Side-chain replacements in a minibinder against Protein yippee

The starting design is a helical minibinder of 79 residues, modelled against Protein yippee, where it rests mainly on the target's loops. All structures and binding effects described here are predictions, and none has been measured.

Target sequence: MGRIFLEHLGGLKLFNCAQCHTNLTNRSQLISTRFTGATGRAYLFKRVVNLTFSNIQERVMLTGRHMVRDVMCKNCGAKLGWMYEFATEESQKYKEGRVILEYALITEAEGFPSEAATTSH

Starting design: SYEKTFNLIVEEASKEFFGDIDDIEKDVDIVLKKLRRNPNVPLEEVKEGVSKKFDVKDPDSKLFRKLMRIARRVMRRHQ

Predicted starting complex, target first:
Amino acid sequence: MGRIFLEHLGGLKLFNCAQCHTNLTNRSQLISTRFTGATGRAYLFKRVVNLTFSNIQERVMLTGRHMVRDVMCKNCGAKLGWMYEFATEESQKYKEGRVILEYALITEAEGFPSEAATTSH
Amino acid sequence: SYEKTFNLIVEEASKEFFGDIDDIEKDVDIVLKKLRRNPNVPLEEVKEGVSKKFDVKDPDSKLFRKLMRIARRVMRRHQ
């Protein structure tokens, strides 16, 4: 009826919203840990689910001008990072369409253990 | 040493600048090299170095002034 549809990417090493623990992505989607945002260290991911997006905004960064959208948790509305919509510099175009999540705003969790992991050896 | 000072400046800058840390490191390298040669280097000379090396036509002077301030602070505290 009025319930939010949420996805789950699966995997063993999850990244979830720190506020409501909704799954956002997993470690296999991680491209780079070498970003920084308002709350500190930030991570760039290939695929992230369960987000809503702001309108496009221009941001001037050390790396030039970017058009970005803020990203929020679809379930709880917490601001989590941003998505690169467009980059003006060719060296930055690899980021287009990809999402930054700020590490302080997400939590790591164990996913569903495989047969080998359940033996606890 | 250069590496110790470099890493400290990057750490401090990462608290105040958002984006790709690799780009912060590139800017810090230029700034630190200039400051070690001449502690009184003018901002415009540092910006010129970044503009030439990375083909950035108009680097933000406020961001670079902030980076220079951070670098000088770290150098003063840690030799």
């Amino acid at each position: 009826m009025g319930r939010i549809f949420l996805e789950h990417l699966g995997g063993l090493k999850l990244f979830n919203c720190a506020q409501c623990h909704t799954n956002l992505t997993n470690r296999s989607q991680l491209i780079s840990t070498r970003f920084t945002g308002a709350t500190g260290r930030a991570y760039l991911f290939k695929r992230v689910v369960n987000l809503t997006f702001s309108n496009i905004q221009e941001r001037v960064m050390l790396t030039g001008r970017h058009m970005v959208r803020d990203v929020m948790c679809k379930n709880c509305g917490a601001k989590l990072g941003w998505m690169y919509e467009f980059a003006t510099e060719e060296s930055q175009k690899y980021k287009e369409g990809r999402v930054i999540l700020e590490y302080a705003l997400i939590t790591e969790a164990e996913g569903f253990p495989s047969e080998a992991a359940t033996t606890s050896h | 040493s250069y590496e110790k000072t470099f890493n400290l400046i990057v750490e401090e800058a990462s608290k105040e600048f958002f984006g790709d840390i690799d780009d912060i490191e590139k800017d810090v390298d230029i700034v630190l090299k200039k400051l070690r040669r001449n502690p009184n280097v003018p901002l415009e000379e540092v910006k010129e170095g970044v503009s030439k090396k990375f083909d950035v036509k108009d680097p933000d002077s406020k961001l670079f002034r902030k980076l220079m301030r951070i670098a000088r602070r770290v150098m003063r505290r840690h030799q």

The binder makes contact chiefly through the loop after its first helix and the beginning of its second. Its Gly19 and Ile21 form backbone-to-backbone hydrogen bonds with target Thr36 and Arg34, respectively, and its Asp22 and Glu25 form salt bridges with that arginine. Binder Phe17, Ile24 and Leu63 gather around target Leu62. Each round makes one replacement in the parent sequence, meaning the best design so far.

1. The first round puts asparagine in place of Glu25, a residue in the binder's second helix that pairs with target Arg34. As long as this replacement is included, the binder is predicted to underperform the parent sequence, so Glu25 stays. The variant cannot be placed reliably on the target. Loss of charge pairing is a plausible cause, since asparagine is shorter and neutral.

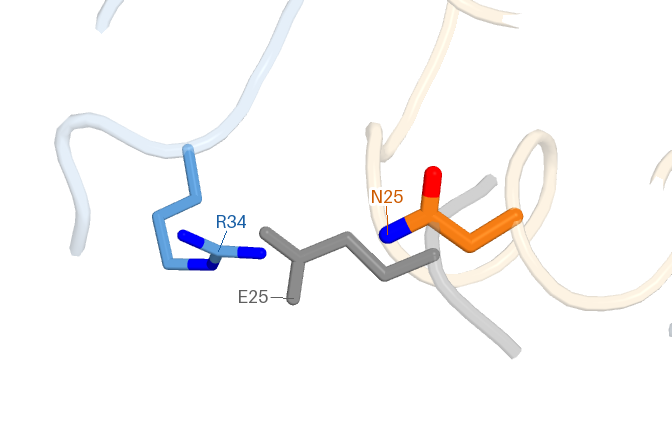
Asparagine in place of binder Glu25 near target Arg34, with the old side chain gray, the new one orange and the target blue. Each close-up shows one of several predicted models, with close polar atoms joined by dashes; some don't hold up in repeat predictions, and the text doesn't count them.

2. Leucine goes in place of binder Gly19, the loop residue whose backbone bonds to that of target Thr36. Predicted binding versus the parent sequence is far weaker, and glycine is kept. No dependable pose emerges. Glycine fits tight spaces and allows unusual backbone angles, and this loop may need either property.

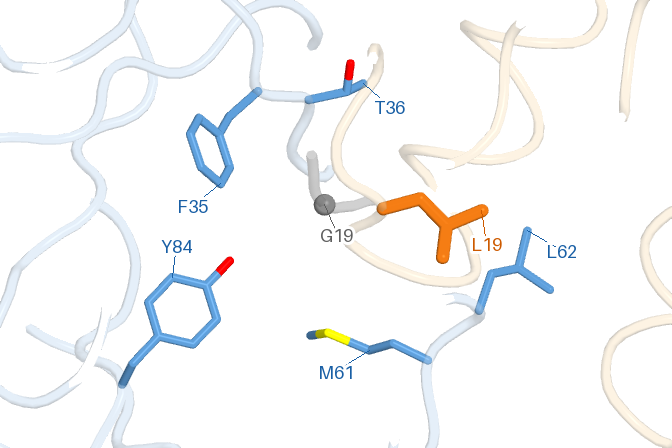
Leucine in place of binder Gly19, with target Phe35, Thr36, Met61, Leu62 and Tyr84.

3. Glutamine takes the place of Asp22, which forms a salt bridge from the binder's second helix to target Arg34. The variant's computed affinity, set against the parent sequence, comes out behind, and Asp22 remains. Its position on the target is uncertain, so the contacts cannot tell us whether the missing charge or something else is responsible.

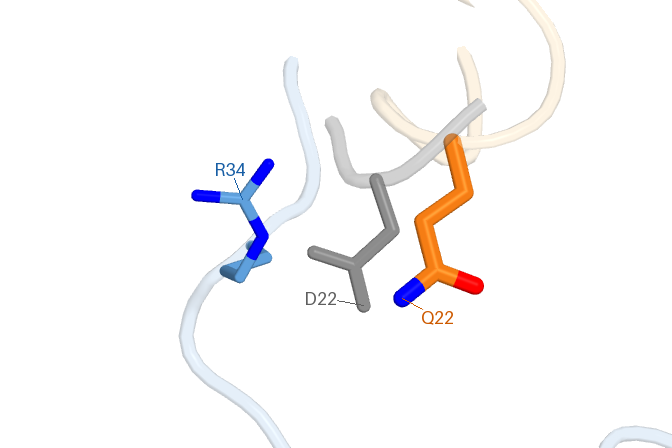
Glutamine in place of binder Asp22, with target Arg34.

4. This round tries glutamine in place of Ile21, a second-helix residue that lies against target Arg34, Phe35 and Thr36 while making its backbone hydrogen bond. With glutamine, the binder is expected to bind less tightly, so isoleucine stays. The new contacts cannot be assigned with confidence, but a flexible polar side chain probably covers this patch less well than a branched nonpolar one.

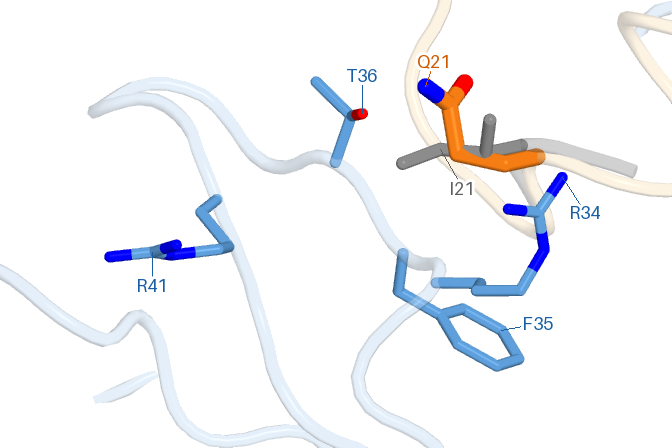
Glutamine in place of binder Ile21, with target Arg34, Phe35, Thr36 and Arg41.

5. Glycine goes in place of Asp55, a binder loop residue with no consistent target contact. As long as Gly55 is included, the binder is predicted to outbind the parent sequence by a wide margin, and the variant becomes the new parent. The glycine only grazes target Glu89, but binder Val56 now rests on target Thr63, and binder Lys57 gains a backbone hydrogen bond to target Glu89. The benefit therefore looks indirect: glycine may let the loop settle closer, and removing an acid may ease repulsion from the target glutamate.

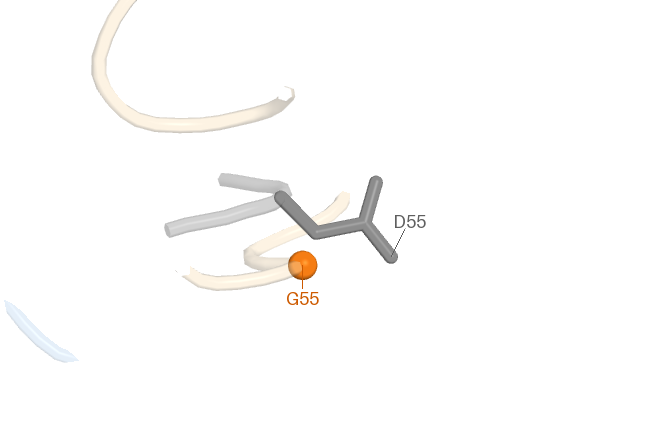
Glycine in place of binder Asp55, with no target residue near enough to be drawn.

6. Glutamate takes the place of binder Phe18, whose ring reaches from the first loop to target Gly37, Ala38 and Trp82. Modelled binding versus the parent sequence is stronger, and Glu18 is carried forward. It keeps contact with target Gly37 and forms a salt bridge with target Arg59. The gain could reflect the new charge pair or the removal of a bulky ring, and this round alone cannot separate them.

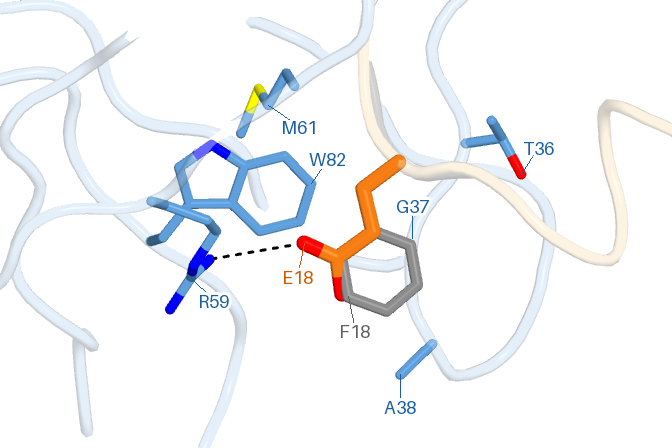
Glutamate in place of binder Phe18, with target residues including Gly37, Ala38, Arg59 and Trp82.

7. Next comes phenylalanine in place of Asp27, which sits in the binder's second helix and only brushes target Leu62. The variant's predicted affinity comes out ahead of the parent sequence, so Phe27 is adopted. The ring lies against target Leu62 and Thr63, and binder Ser14 gains packing against target Thr36. An exposed leucine offers a carboxylate little, whereas an aromatic ring can shield it from water, which likely explains the gain.

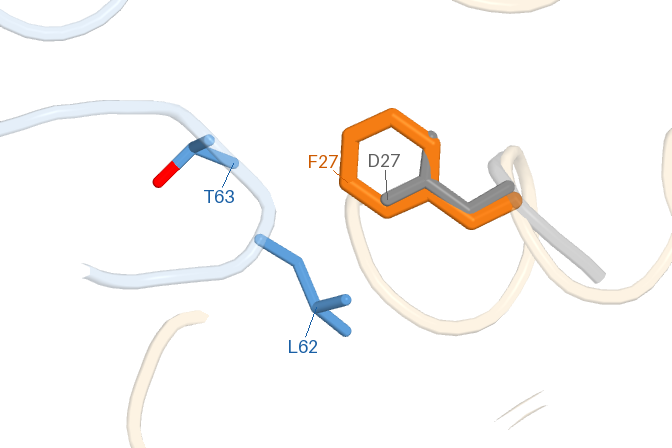
Phenylalanine in place of binder Asp27, with target Leu62 and Thr63.

8. Alanine goes in place of binder Glu18, which in the current parent touches target Gly37 and Trp82 and pairs with target Arg59. With alanine, the binder is expected to bind about as tightly, and the parent keeps Glu18. Alanine retains only the contact with target Trp82. Since the salt bridge appears dispensable, the gain in round 6 may owe more to removing phenylalanine than to adding charge.

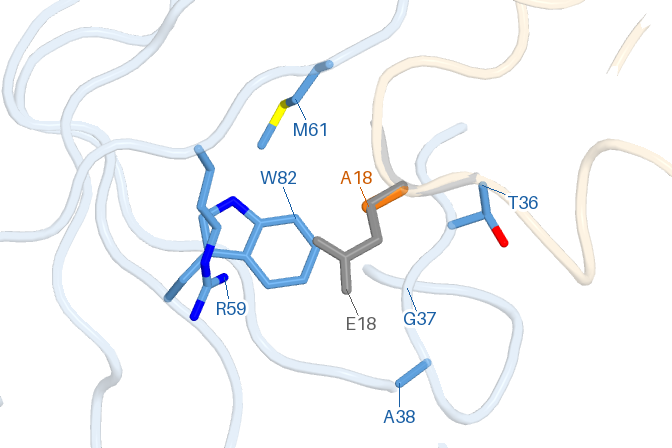
Alanine in place of binder Glu18, with target residues including Gly37, Arg59 and Trp82.

9. Aspartate takes the place of binder Ile21, which covers target Arg34, Phe35 and Thr36. As long as Asp21 is included, the binder is predicted to underperform the parent sequence, and the replacement is dropped. Aspartate keeps the backbone bond to target Arg34 and adds hydrogen bonds to target Thr36, but binder Ser14 loses its hold on that threonine. The new polar bonds probably fail to repay the cost of taking a charge out of water and giving up nonpolar packing.

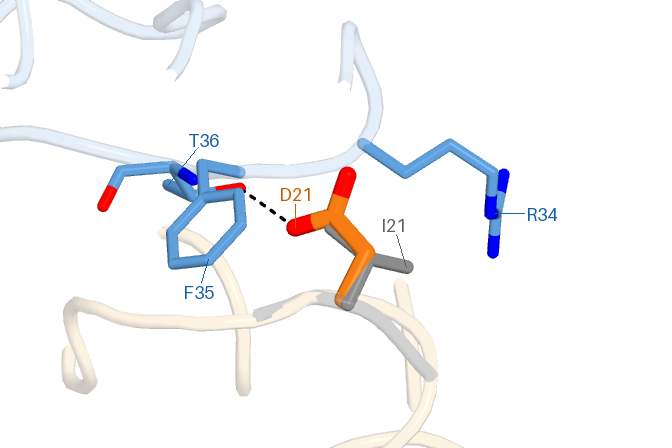
Aspartate in place of binder Ile21, with target Arg34, Phe35 and Thr36.

10. This round puts tryptophan in place of binder Asp22, which both leans on target Arg34 and pairs with its charge. Computed binding versus the parent sequence is roughly equivalent, so the parent is unchanged. Tryptophan makes only glancing contact with the arginine. This salt bridge thus seems unnecessary in the present parent, and lost charge alone is a doubtful explanation for round 3. The contacts do not show why glutamine, tried in an earlier parent, fares differently.

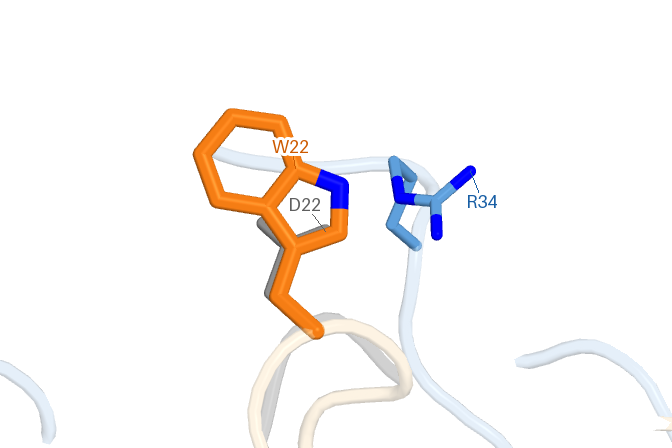
Tryptophan in place of binder Asp22, with target Arg34.

11. Histidine goes in place of binder Ile21, the residue lying across target Arg34, Phe35 and Thr36. The variant's modelled affinity, set against the parent sequence, comes out far behind, and Ile21 is retained. Histidine preserves the contacts with target Arg34 but no longer packs against target Phe35 or Thr36, and binder Ser14 again lets go of that threonine. Together with glutamine and aspartate, this suggests that the site prefers a compact nonpolar side chain and that the backbone bond alone is not enough.

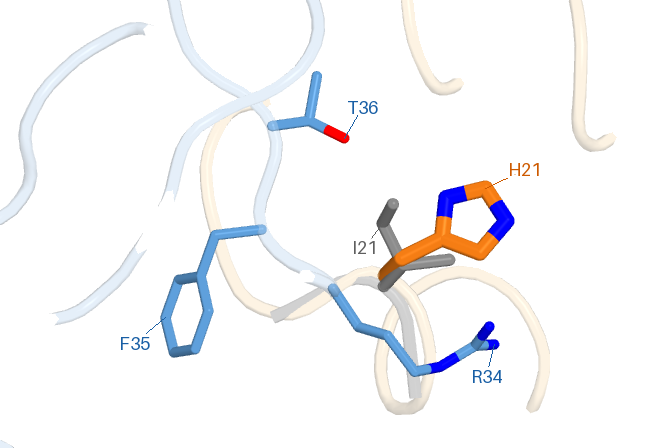
Histidine in place of binder Ile21, with target Arg34, Phe35 and Thr36.

12. Arginine takes the place of Asp20, a binder loop residue that rests on target Phe35 and hydrogen-bonds to target Tyr94. With arginine, the binder is expected to bind far less tightly, so Asp20 stays. The binder shifts on the target: its Arg20 bonds backbone to backbone with target Leu62, and its Ile21 and Asp22 find new partners. The backbone bonds from binder Ser14 to target Thr36 and from binder Ile21 to target Arg34 disappear, as does the salt bridge to target Arg59. A long, positive side chain apparently cannot occupy the aspartate's site without disturbing its neighbours.

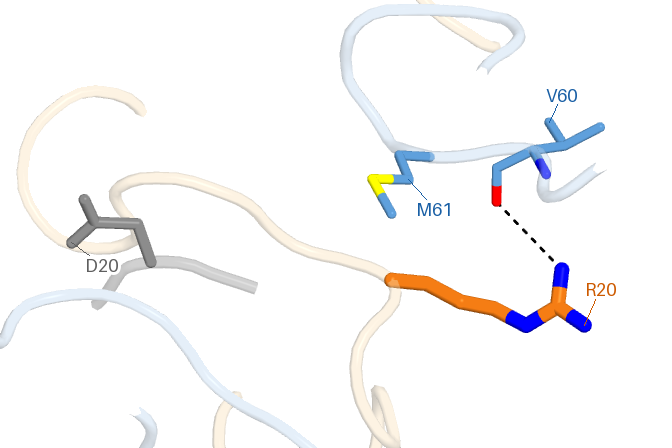
Arginine in place of binder Asp20, with the old binder laid onto the new pose and target Val60 and Met61 drawn.

13. Alanine goes in place of Phe64, which reaches from the binder's fourth helix to target Leu62. As long as Ala64 is included, the binder is predicted to fall short of the parent sequence, and phenylalanine is kept. Alanine scarcely reaches the leucine. Binder Phe54 and Val56 gain contacts, but binder Lys57 loses its bond to target Glu89 and binder Leu63 leaves target Val60. Removing the ring probably opens a gap that this rearrangement does not make good.

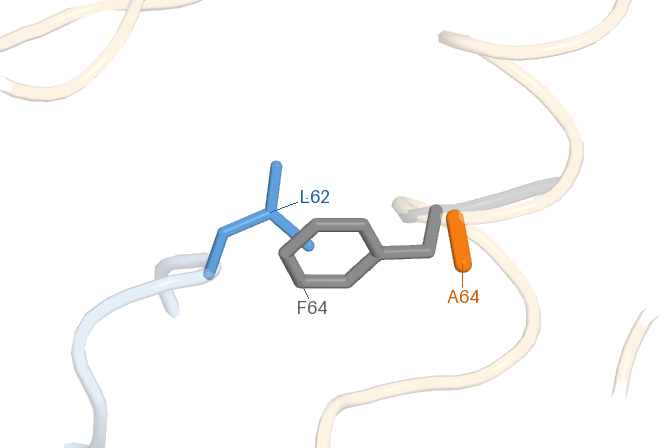
Alanine in place of binder Phe64, with target Leu62.

14. This round tries histidine in place of Phe17, a binder loop residue that presses against target Leu62. Predicted binding versus the parent sequence is far weaker, and Phe17 remains. Histidine touches target Met61 and Leu62, and some contacts appear elsewhere, but the hydrogen bonds from binder Ser14 to target Thr36 and from binder Asp23 to target Gln92 are lost. A smaller, polar ring is likely a poor partner for this nonpolar surface, even when it reaches it.

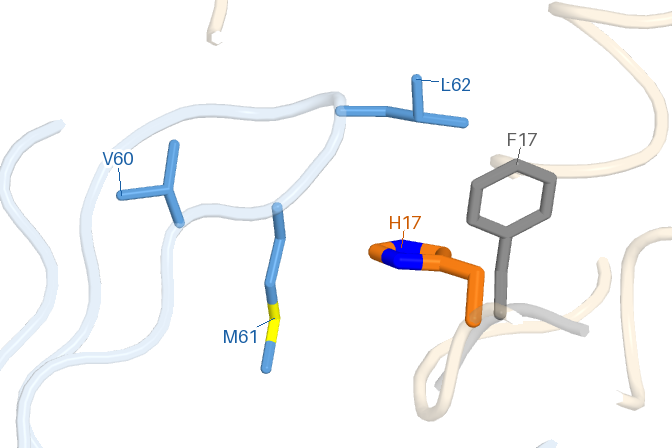
Histidine in place of binder Phe17, with target Val60, Met61 and Leu62.

15. Methionine takes the place of the same binder Phe17, beside target Leu62. The variant's computed affinity comes out behind the parent sequence, which again stands. Methionine still contacts the leucine, so the contacts alone do not explain the loss. The penalty is smaller than with histidine, suggesting that nonpolar character supplies part of what is needed and a broad, rigid ring supplies more.

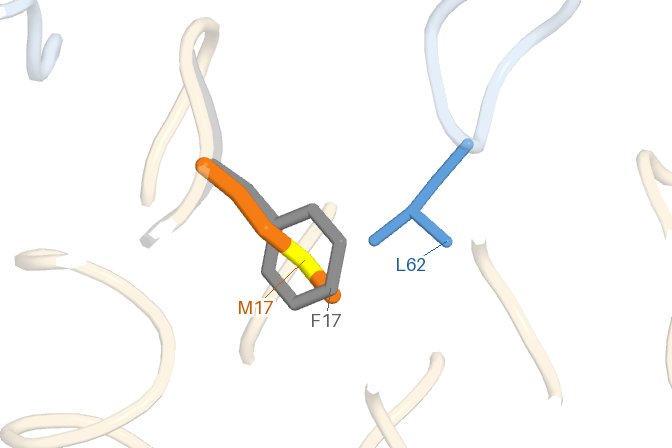
Methionine in place of binder Phe17, with target Leu62.

16. Arginine goes in place of Asp23, a residue in the binder's second helix that touches target Thr63 and hydrogen-bonds to target Gln92. With arginine, the binder is expected to bind less tightly, so aspartate is kept. Arginine still meets target Thr63 but makes no bond to target Gln92, and binder Val56 loses contact with the threonine. A short hydrogen-bond acceptor seems to suit this spot better than a long donor.

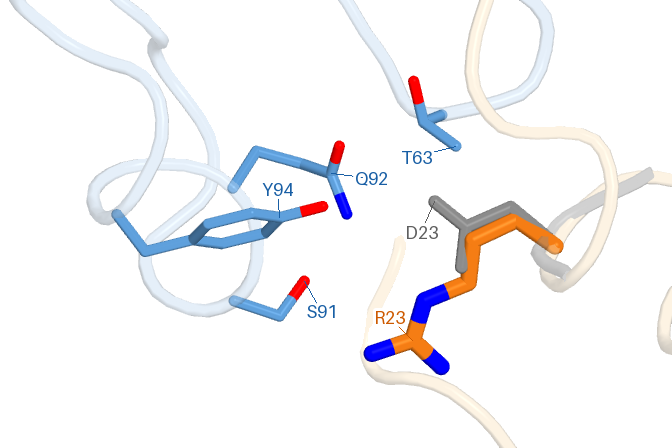
Arginine in place of binder Asp23, with target Thr63, Ser91, Gln92 and Tyr94.

The best design of the series carries glutamate in place of Phe18, phenylalanine in place of Asp27 and glycine in place of Asp55. It is predicted to bind far better than the start, and its interface is modelled with confidence.

Final design: SYEKTFNLIVEEASKEFEGDIDDIEKFVDIVLKKLRRNPNVPLEEVKEGVSKKFGVKDPDSKLFRKLMRIARRVMRRHQ

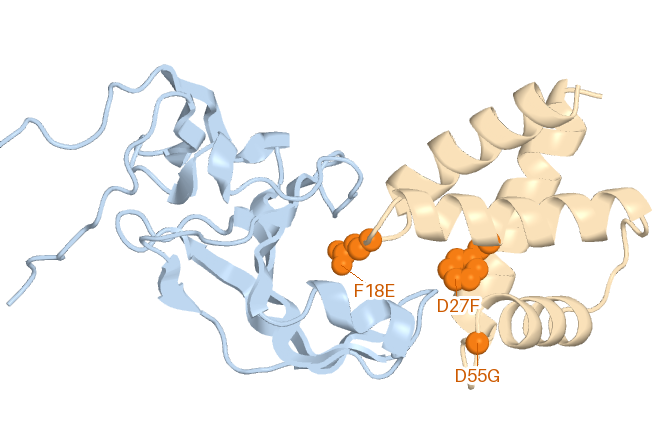
The whole final complex, with the target pale blue, the binder pale orange and the side chains that differ from the start as orange spheres.

The predictions favor a binder that surrounds target Leu62 with nonpolar side chains, particularly phenylalanine at binder positions 17, 27 and 64. Along target Arg34 to Thr36, they favor glycine at binder position 19 and isoleucine at 21, both making backbone hydrogen bonds. Acidic residues are preferred over the alternatives tried at binder positions 20, 23 and 25, facing target Tyr94, Gln92 and Arg34, respectively. Glycine is favored at binder position 55, apparently because it helps its neighbours reach the target.

Binder positions 18 and 22 allow more choice: glutamate or alanine serves at 18 and aspartate or tryptophan at 22, although phenylalanine at 18 and glutamine at 22 rank lower. The changes the predictions most disfavor are a bulky residue such as leucine at 19, arginine at 20 and histidine at 17 or 21. Other polar side chains at 21 and smaller or more flexible cover over target Leu62 are also predicted to cost affinity.